The target is the bacterial response regulator SirA, or possibly one domain of it: MSDIKADEIIDLKGLNCPMPMLKTKKALQNTTAGKILQVEITDAGSKSDMPALLKRSGDELLEVKEAGGVYTFLIKKK

The starting binder is a nanobody: QVQLQESGGGLVQPGGSLRLSCAASGTISDVYPDGWYRQAPGKERELVASIGLAGGTYYAESVEGRFTISRDNVKNTLYLQMNSLKPEDTAMYYCRDFFHESWGQGTQVTVSS

The predicted pose of the binder on its target:
Amino acid sequence: MSDIKADEIIDLKGLNCPMPMLKTKKALQNTTAGKILQVEITDAGSKSDMPALLKRSGDELLEVKEAGGVYTFLIKKK
Amino acid sequence: QVQLQESGGGLVQPGGSLRLSCAASGTISDVYPDGWYRQAPGKERELVASIGLAGGTYYAESVEGRFTISRDNVKNTLYLQMNSLKPEDTAMYYCRDFFHESWGQGTQVTVSS
């Protein structure tokens, strides 16, 4: 569906607050600038929490998809 | 040096209430207290409640309906209102900073007759 190709896919489905944002933060800390992460989460709070996390980290939210109870975030490490 | 400081613990009878506070101190940026954890003697530290970056709350099943987590974003202070306390809530209670994953010193909560 998306034309954006992720360099890494991170499966966080089934995890609840605070784990999805904590694990995303850690992944971004270990990611080289310019790389794209795809993060998959079922916790509904992530829809609001992810933009808040990225605003503070300075990384770019490229796309958010929501299907079948799964939120898929495409994030560019800056 | 102490970045997070818990307070509000104490000795209380079963059925009682306490309100814990966790204040960020010092000059370190990006301190964001986001969760309360507890550790009883002989047990591992466990999550009690957390509040997401956008304000959503999560509670351990054992405390849901009795405890309420909240934040004052202006003061950067995290609270835990604990009602209907039971002896099994006896533990050292810690707050944690989301970004640095650092802990406060803890505040003791003891529920005993």

Numbering is sequential along each chain, not by an antibody scheme. The target site combines hydrophobic helix residues (Pro18, Met21, Leu22, Ala52, Leu53) with basic ones (Lys25, Lys26, Arg56), alongside Cys17, Asp43, Gly45, Ser48 and Asp49. All structures and outcomes here are unverified model predictions, not measurements.

Each variant is compared with the baseline, the best design so far. Substitutions are always in the binder, and target residues are identified as such.

Binder Asp30 grazes target Arg56, while Phe98 lies against target Met21, Leu22, Lys25 and Leu53, its backbone hydrogen-bonding to that lysine. Is predicted binding preserved, improved or reduced following Asp30Gly and Phe98Arg? Greatly reduced. The model finds no reliable pose. Arginine probably suits this greasy, lysine-flanked patch poorly, though Gly30 may contribute.

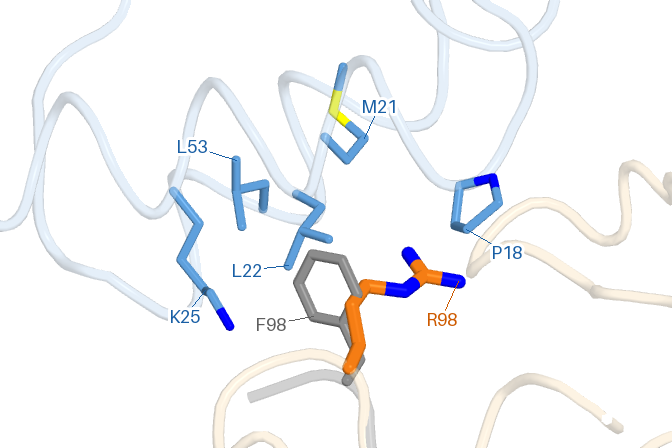
Phe98Arg overlaid on the baseline pose near target Met21, Leu22 and Lys25, with the old side chain gray, the new orange and target residues blue. These views use one predicted model apiece and draw its polar contacts as dashes; only those that persist from model to model count as bonds in the text.

Gly52 brushes target Cys17 and Asp49, and Tyr58 rests on target Asn16 and Cys17. Do Gly52Phe and Tyr58Arg leave predicted binding intact? No, they impair it severely. The complex cannot be placed confidently. A ring may not fit where glycine sat, or arginine may replace tyrosine's flat face badly.

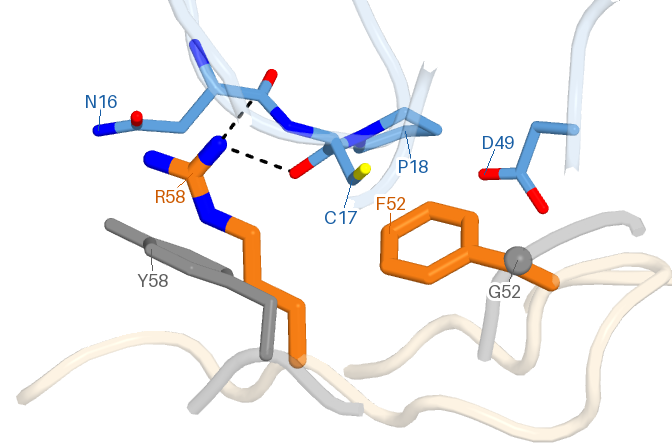
Gly52Phe and Tyr58Arg near target Asn16, Cys17 and Asp49.

Tyr32 skims target Arg56, while Ser50 hydrogen-bonds to the backbone of target Cys17 and touches target Pro18. Up, down or flat: modelled binding after Tyr32His and Ser50Thr? Flat, so the baseline stays. His32 still skims the arginine, and Thr50 trades the hydrogen bond for packing on the cysteine, keeping the proline contact. Binder Leu53 loses target Ala52, and Tyr58 loses target Asn16. Small gains and losses may cancel.

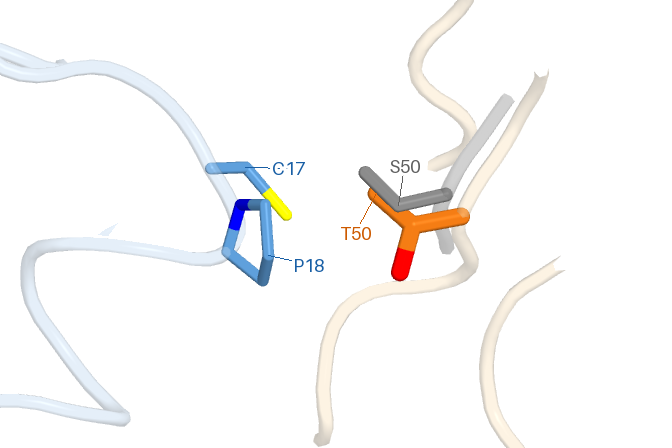
Ser50Thr beside target Cys17 and Pro18.

Ala54 nestles against target Ser48 and Asp49, its backbone hydrogen-bonding to the aspartate, and Tyr58 covers target Asn16 and Cys17. True or false: Ala54Leu with Tyr58Arg strengthens predicted binding. False; it gets much weaker, with no dependable pose. Leucine could crowd the close backbone approach, but Arg58, seen in the earlier loss, is also suspect.

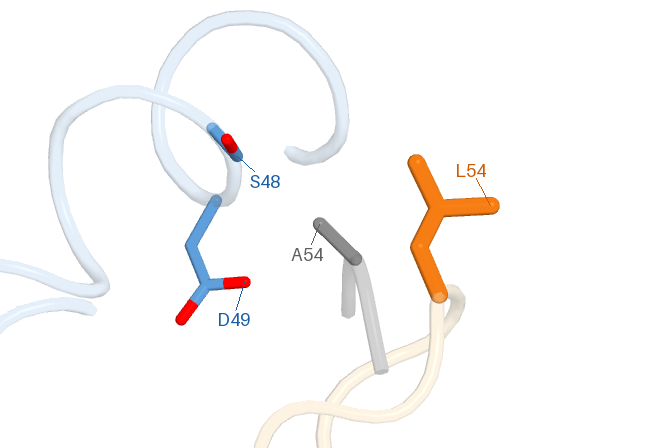
Ala54Leu overlaid on the baseline pose beside target Ser48 and Asp49.

Ala54 sits on target Ser48 and Asp49, and Phe98 on the hydrophobic patch around target Met21. Would the Ala54His, Phe98Ile variant be expected to bind less well than the baseline? Yes, far less well. No convincing complex emerges. Histidine adds bulk in a close spot, while branched isoleucine may cover less than a ring does.

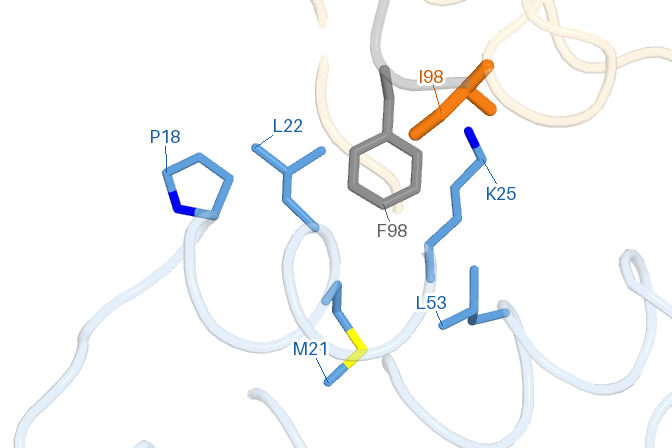
Phe98Ile near target Met21, Leu22, Lys25 and Leu53.

Tyr32 lightly touches target Arg56, and Ser50 meets target Cys17 and Pro18. Is computed binding preserved, improved or reduced following Tyr32Phe and Ser50Tyr? Sharply reduced, leaving the pose uncertain. Since threonine was tolerated at 50, tyrosine's size is a plausible cause, although Phe32 is not cleared.

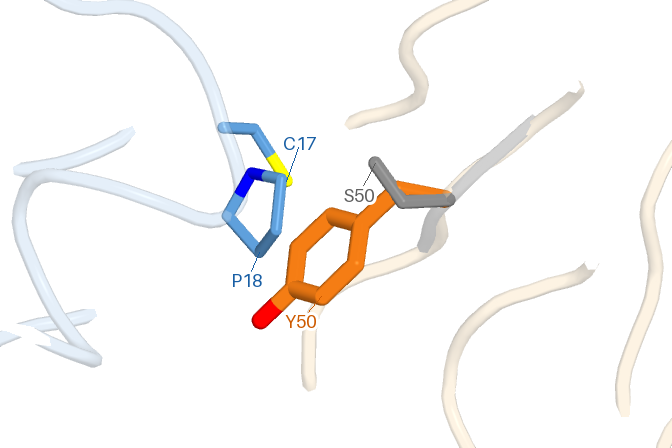
Ser50Tyr overlaid on the baseline pose beside target Cys17 and Pro18.

Arg96 grazes target Pro18 and Leu22, while Phe99 leans on target Arg56 and makes a backbone hydrogen bond to target Lys25. Do Arg96Lys and Phe99Trp leave predicted binding intact? Yes, and they improve it, so both enter the baseline. Trp99 keeps those interactions and adds packing on target Lys25 and Leu53, while Lys96 only brushes target Leu22. The broader ring plausibly covers more nonpolar surface, though neither substitution is tested alone.

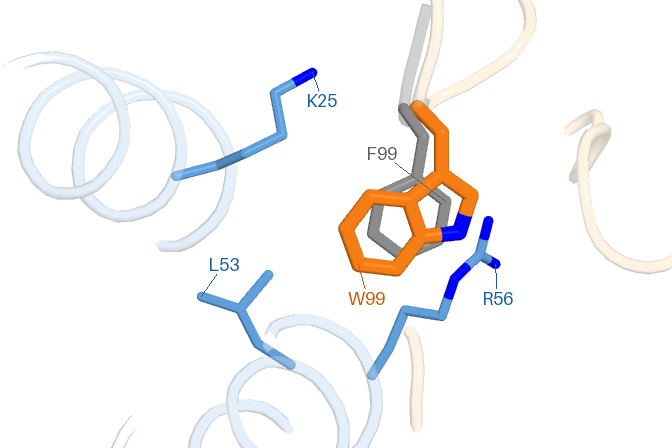
Phe99Trp among target Lys25, Leu53 and Arg56.

Tyr58 contacts target Asn16 and Cys17, whereas His100 has no consistent partner. Up, down or flat: predicted binding after Tyr58His and His100Tyr? Up, and both are carried forward. His58 retains only the cysteine contact, and Tyr100 just reaches target Arg56. Binder Asp30 gains a backbone hydrogen bond to that arginine, so the benefit may be indirect.

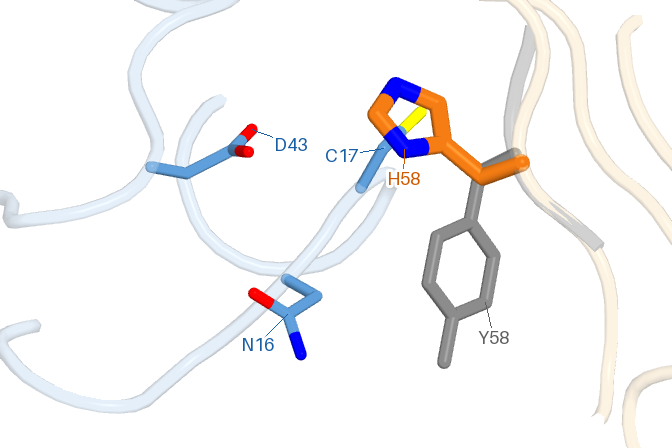
Tyr58His near target Asn16, Cys17 and Asp43.

Trp99 spans target Lys25, Leu53 and Arg56, while Glu101 touches target Leu22 and forms salt bridges with target Lys25 and Lys26. True or false: Trp99Asp with Glu101Trp strengthens modelled binding. False; it gets far weaker, and no trustworthy pose remains. Swapping the places of ring and acid probably sacrifices both the packing and the charge pairing.

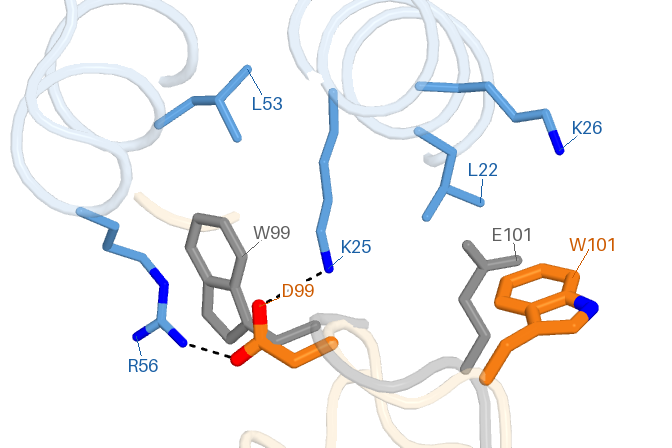
Trp99Asp and Glu101Trp near target Leu22, Lys25, Lys26 and Arg56.

Gly52 lies lightly against target Cys17 and Asp49. Binder Leu53 contacts target Ala52 and Leu53, its backbone hydrogen-bonding to target Asp49. Would the Gly52Arg, Leu53Tyr variant be expected to bind less well than the baseline? Yes, much less well. Arg52 forms salt bridges with target Asp43 and Asp49 and meets target Cys17 and Gly45, while Ser50 gains target Pro18. But Tyr53 keeps only target Ala52, losing the hydrogen bond. The added bulk may unseat the loop, costing more than the salt bridges repay.

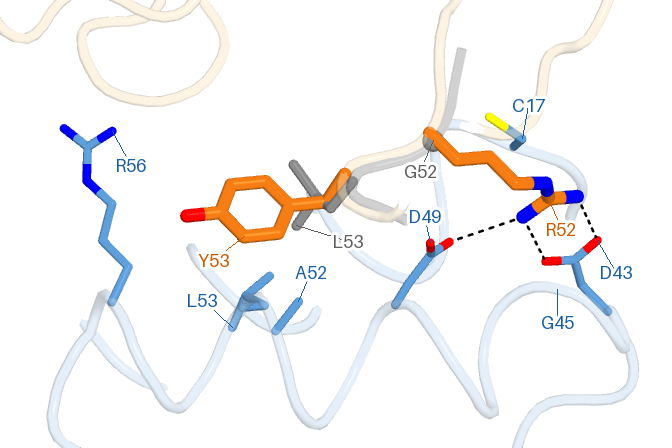
Gly52Arg and Leu53Tyr near target Asp43, Asp49, Ala52 and Leu53.

Tyr32 now has no lasting target contact, and Trp99 covers target Lys25, Leu53 and Arg56. Is predicted binding preserved, improved or reduced following Tyr32Phe and Trp99Phe? Reduced. Phe99 keeps tryptophan's partners and Phe32 settles on target Arg56, but Asp30 loses its hydrogen bond and packing there. Phe32 may displace Asp30, or the smaller ring at 99 may fit less fully.

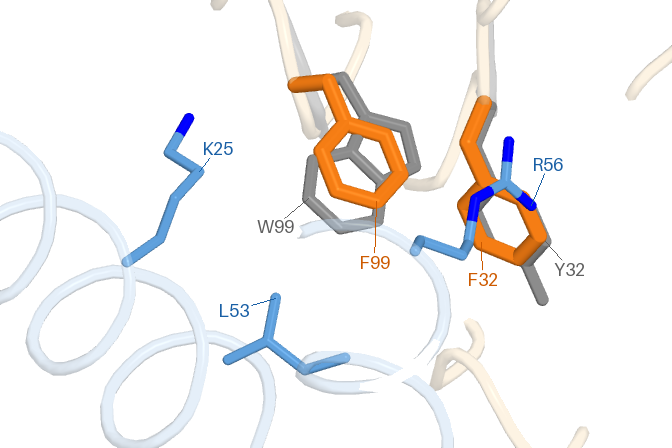
Tyr32Phe and Trp99Phe near target Lys25, Leu53 and Arg56.

Ala54 abuts target Ser48 and Asp49, and His58 touches target Cys17. Do Ala54Tyr and His58Val leave computed binding intact? No, they impair it heavily. The model cannot settle on a complex. Tyrosine may be too large at 54, and valine removes the ring at 58.

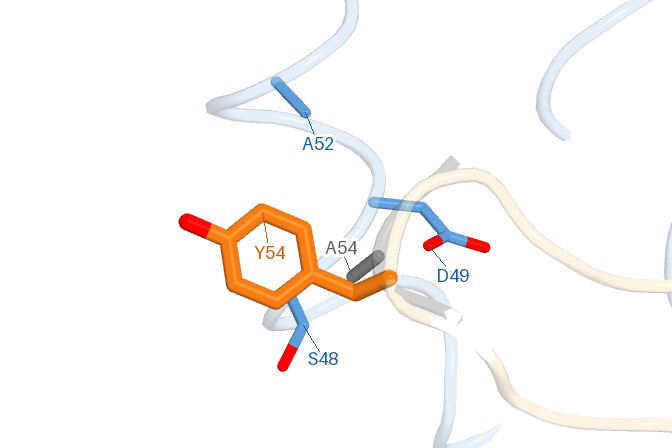
Ala54Tyr near target Ser48, Asp49 and Ala52.

Asp30 now holds target Arg56 through packing, a salt bridge and a backbone hydrogen bond, while Ala54 adjoins target Ser48 and Asp49. Up, down or flat: predicted binding after Asp30Tyr and Ala54Arg? Far down, without a credible pose. Tyrosine gives up the charge pair, and arginine may lack room despite the nearby acid.

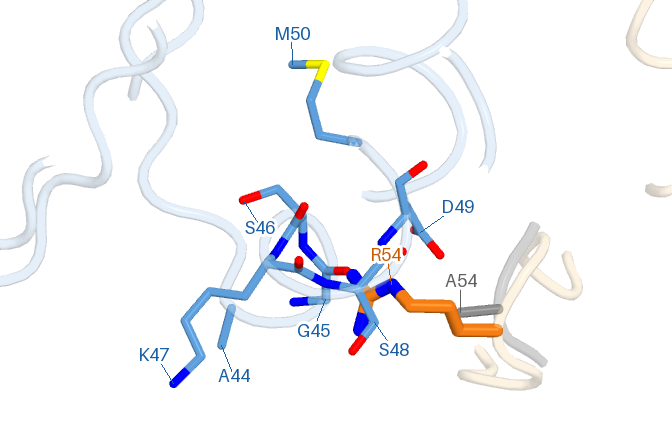
Ala54Arg overlaid on the baseline pose beside target residues Ala44 to Met50.

Binder Leu53 meets target Asp49, Ala52 and Leu53, and Trp99 lies across target Lys25, Leu53 and Arg56. True or false: Leu53Phe with Trp99Leu strengthens predicted binding. False; it weakens greatly, and the pose becomes unreliable. Both positions stay hydrophobic, suggesting that shape matters: a ring may crowd 53, or leucine may underfill 99.

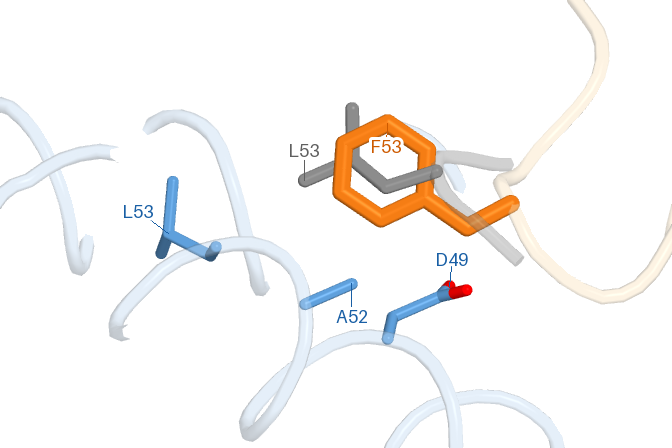
Leu53Phe near target Asp49, Ala52 and Leu53.

Lys96 skims target Leu22, and Phe98 covers target Met21, Leu22, Lys25 and Leu53. Would the Lys96Arg, Phe98Met variant be expected to bind less well than the baseline? Yes, by a wide margin, with no well-defined complex. The starting design accommodated Arg96, so flexible methionine replacing a rigid ring is the likelier cause.

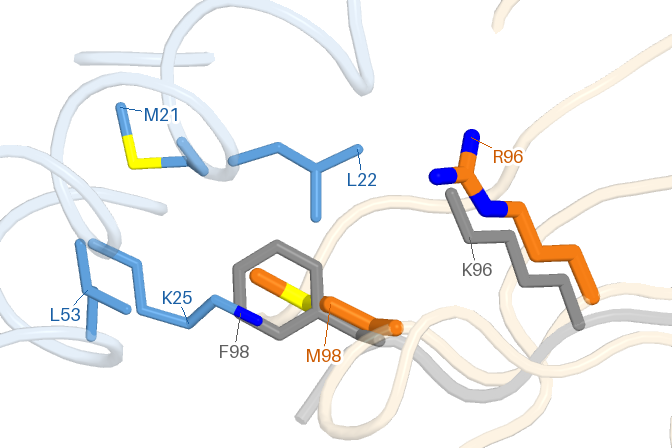
Lys96Arg and Phe98Met near target Met21, Leu22, Lys25 and Leu53.

Ser50 hydrogen-bonds to the backbone of target Cys17, and Phe98 occupies the patch around target Met21. Is modelled binding preserved, improved or reduced following Ser50Arg and Phe98Leu? Strongly reduced, with the binder's placement uncertain. Arginine may overfill 50, and leucine may lack phenylalanine's reach.

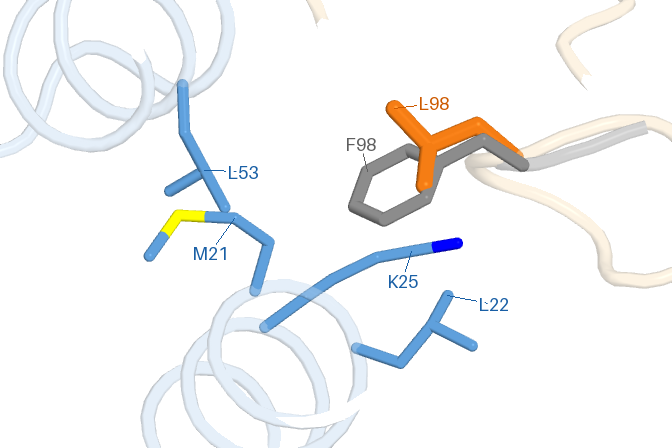
Phe98Leu near target Met21, Leu22, Lys25 and Leu53.

Ile28 makes no regular target contact, and His58 rests on target Cys17. Do Ile28Val and His58Tyr leave predicted binding intact? Yes, and they improve it, becoming the baseline. Val28 remains without a partner, the restored Tyr58 touches the same cysteine, and Ser50 now packs there too. These contacts explain little, but the result suggests His58 was not essential to the earlier gain.

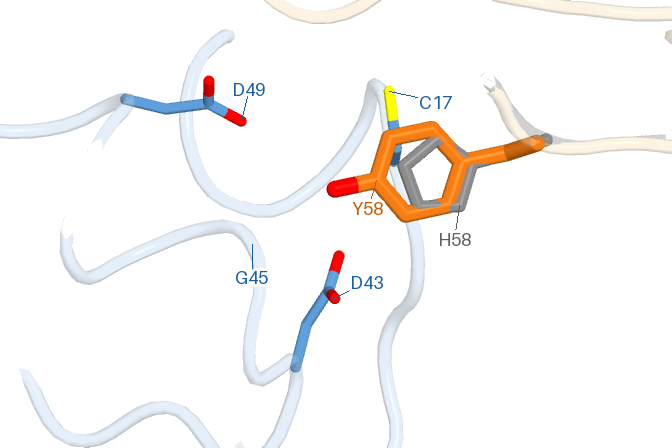
His58Tyr near target Cys17, Asp43 and Asp49.

Ala54 still faces target Ser48 and Asp49, and Phe98 target Met21, Leu22, Lys25 and Leu53. Up, down or flat: predicted binding after Ala54Tyr and Phe98His? Steeply down, with no secure pose. Histidine keeps a ring but is smaller and more polar, and tyrosine may again crowd 54.

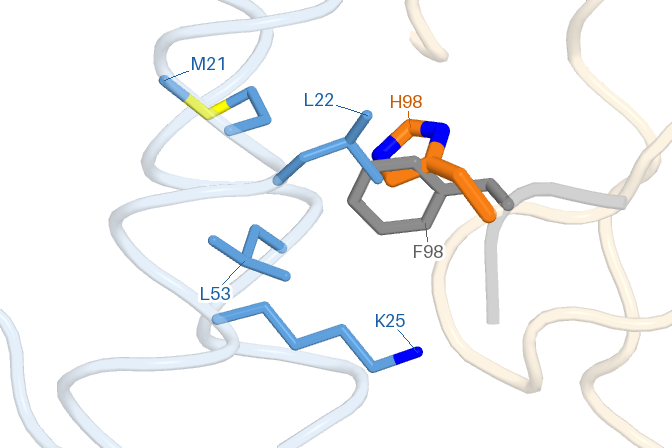
Phe98His near target Met21, Leu22, Lys25 and Leu53.

The best design carries Ile28Val, Arg96Lys, Phe99Trp and His100Tyr. It has a confidently modelled interface and is predicted to bind far better than the start: QVQLQESGGGLVQPGGSLRLSCAASGTVSDVYPDGWYRQAPGKERELVASIGLAGGTYYAESVEGRFTISRDNVKNTLYLQMNSLKPEDTAMYYCKDFWYESWGQGTQVTVSS

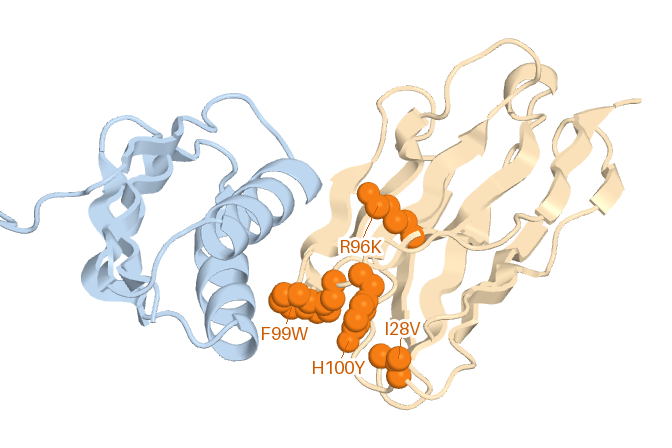
The final complex, with the target pale blue, the binder pale orange and side chains that differ from the start as orange spheres.

Because substitutions come in pairs, each position's preference is an inference. In CDR3, the predictions favor Phe98 on target Met21, Leu22 and Leu53, with a large aromatic at 99, preferably tryptophan, stretching toward target Arg56. Both backbones hydrogen-bond to target Lys25. Acids suit the basic rim: Glu101 for target Lys25 and Lys26, and Asp30 in CDR1 for target Arg56.

In CDR2, the predictions favor a close fit: serine or threonine at 50, glycine at 52, leucine at 53 and alanine at 54, with the last two backbones bonding to target Asp49. A ring at 58, tyrosine in the best design, covers target Cys17. They disfavor bulk at 50, 52 or 54, rings at 53, replacing Phe98, giving up the aromatic at 99 or either acid, and adding salt bridges at the expense of the loop's fit.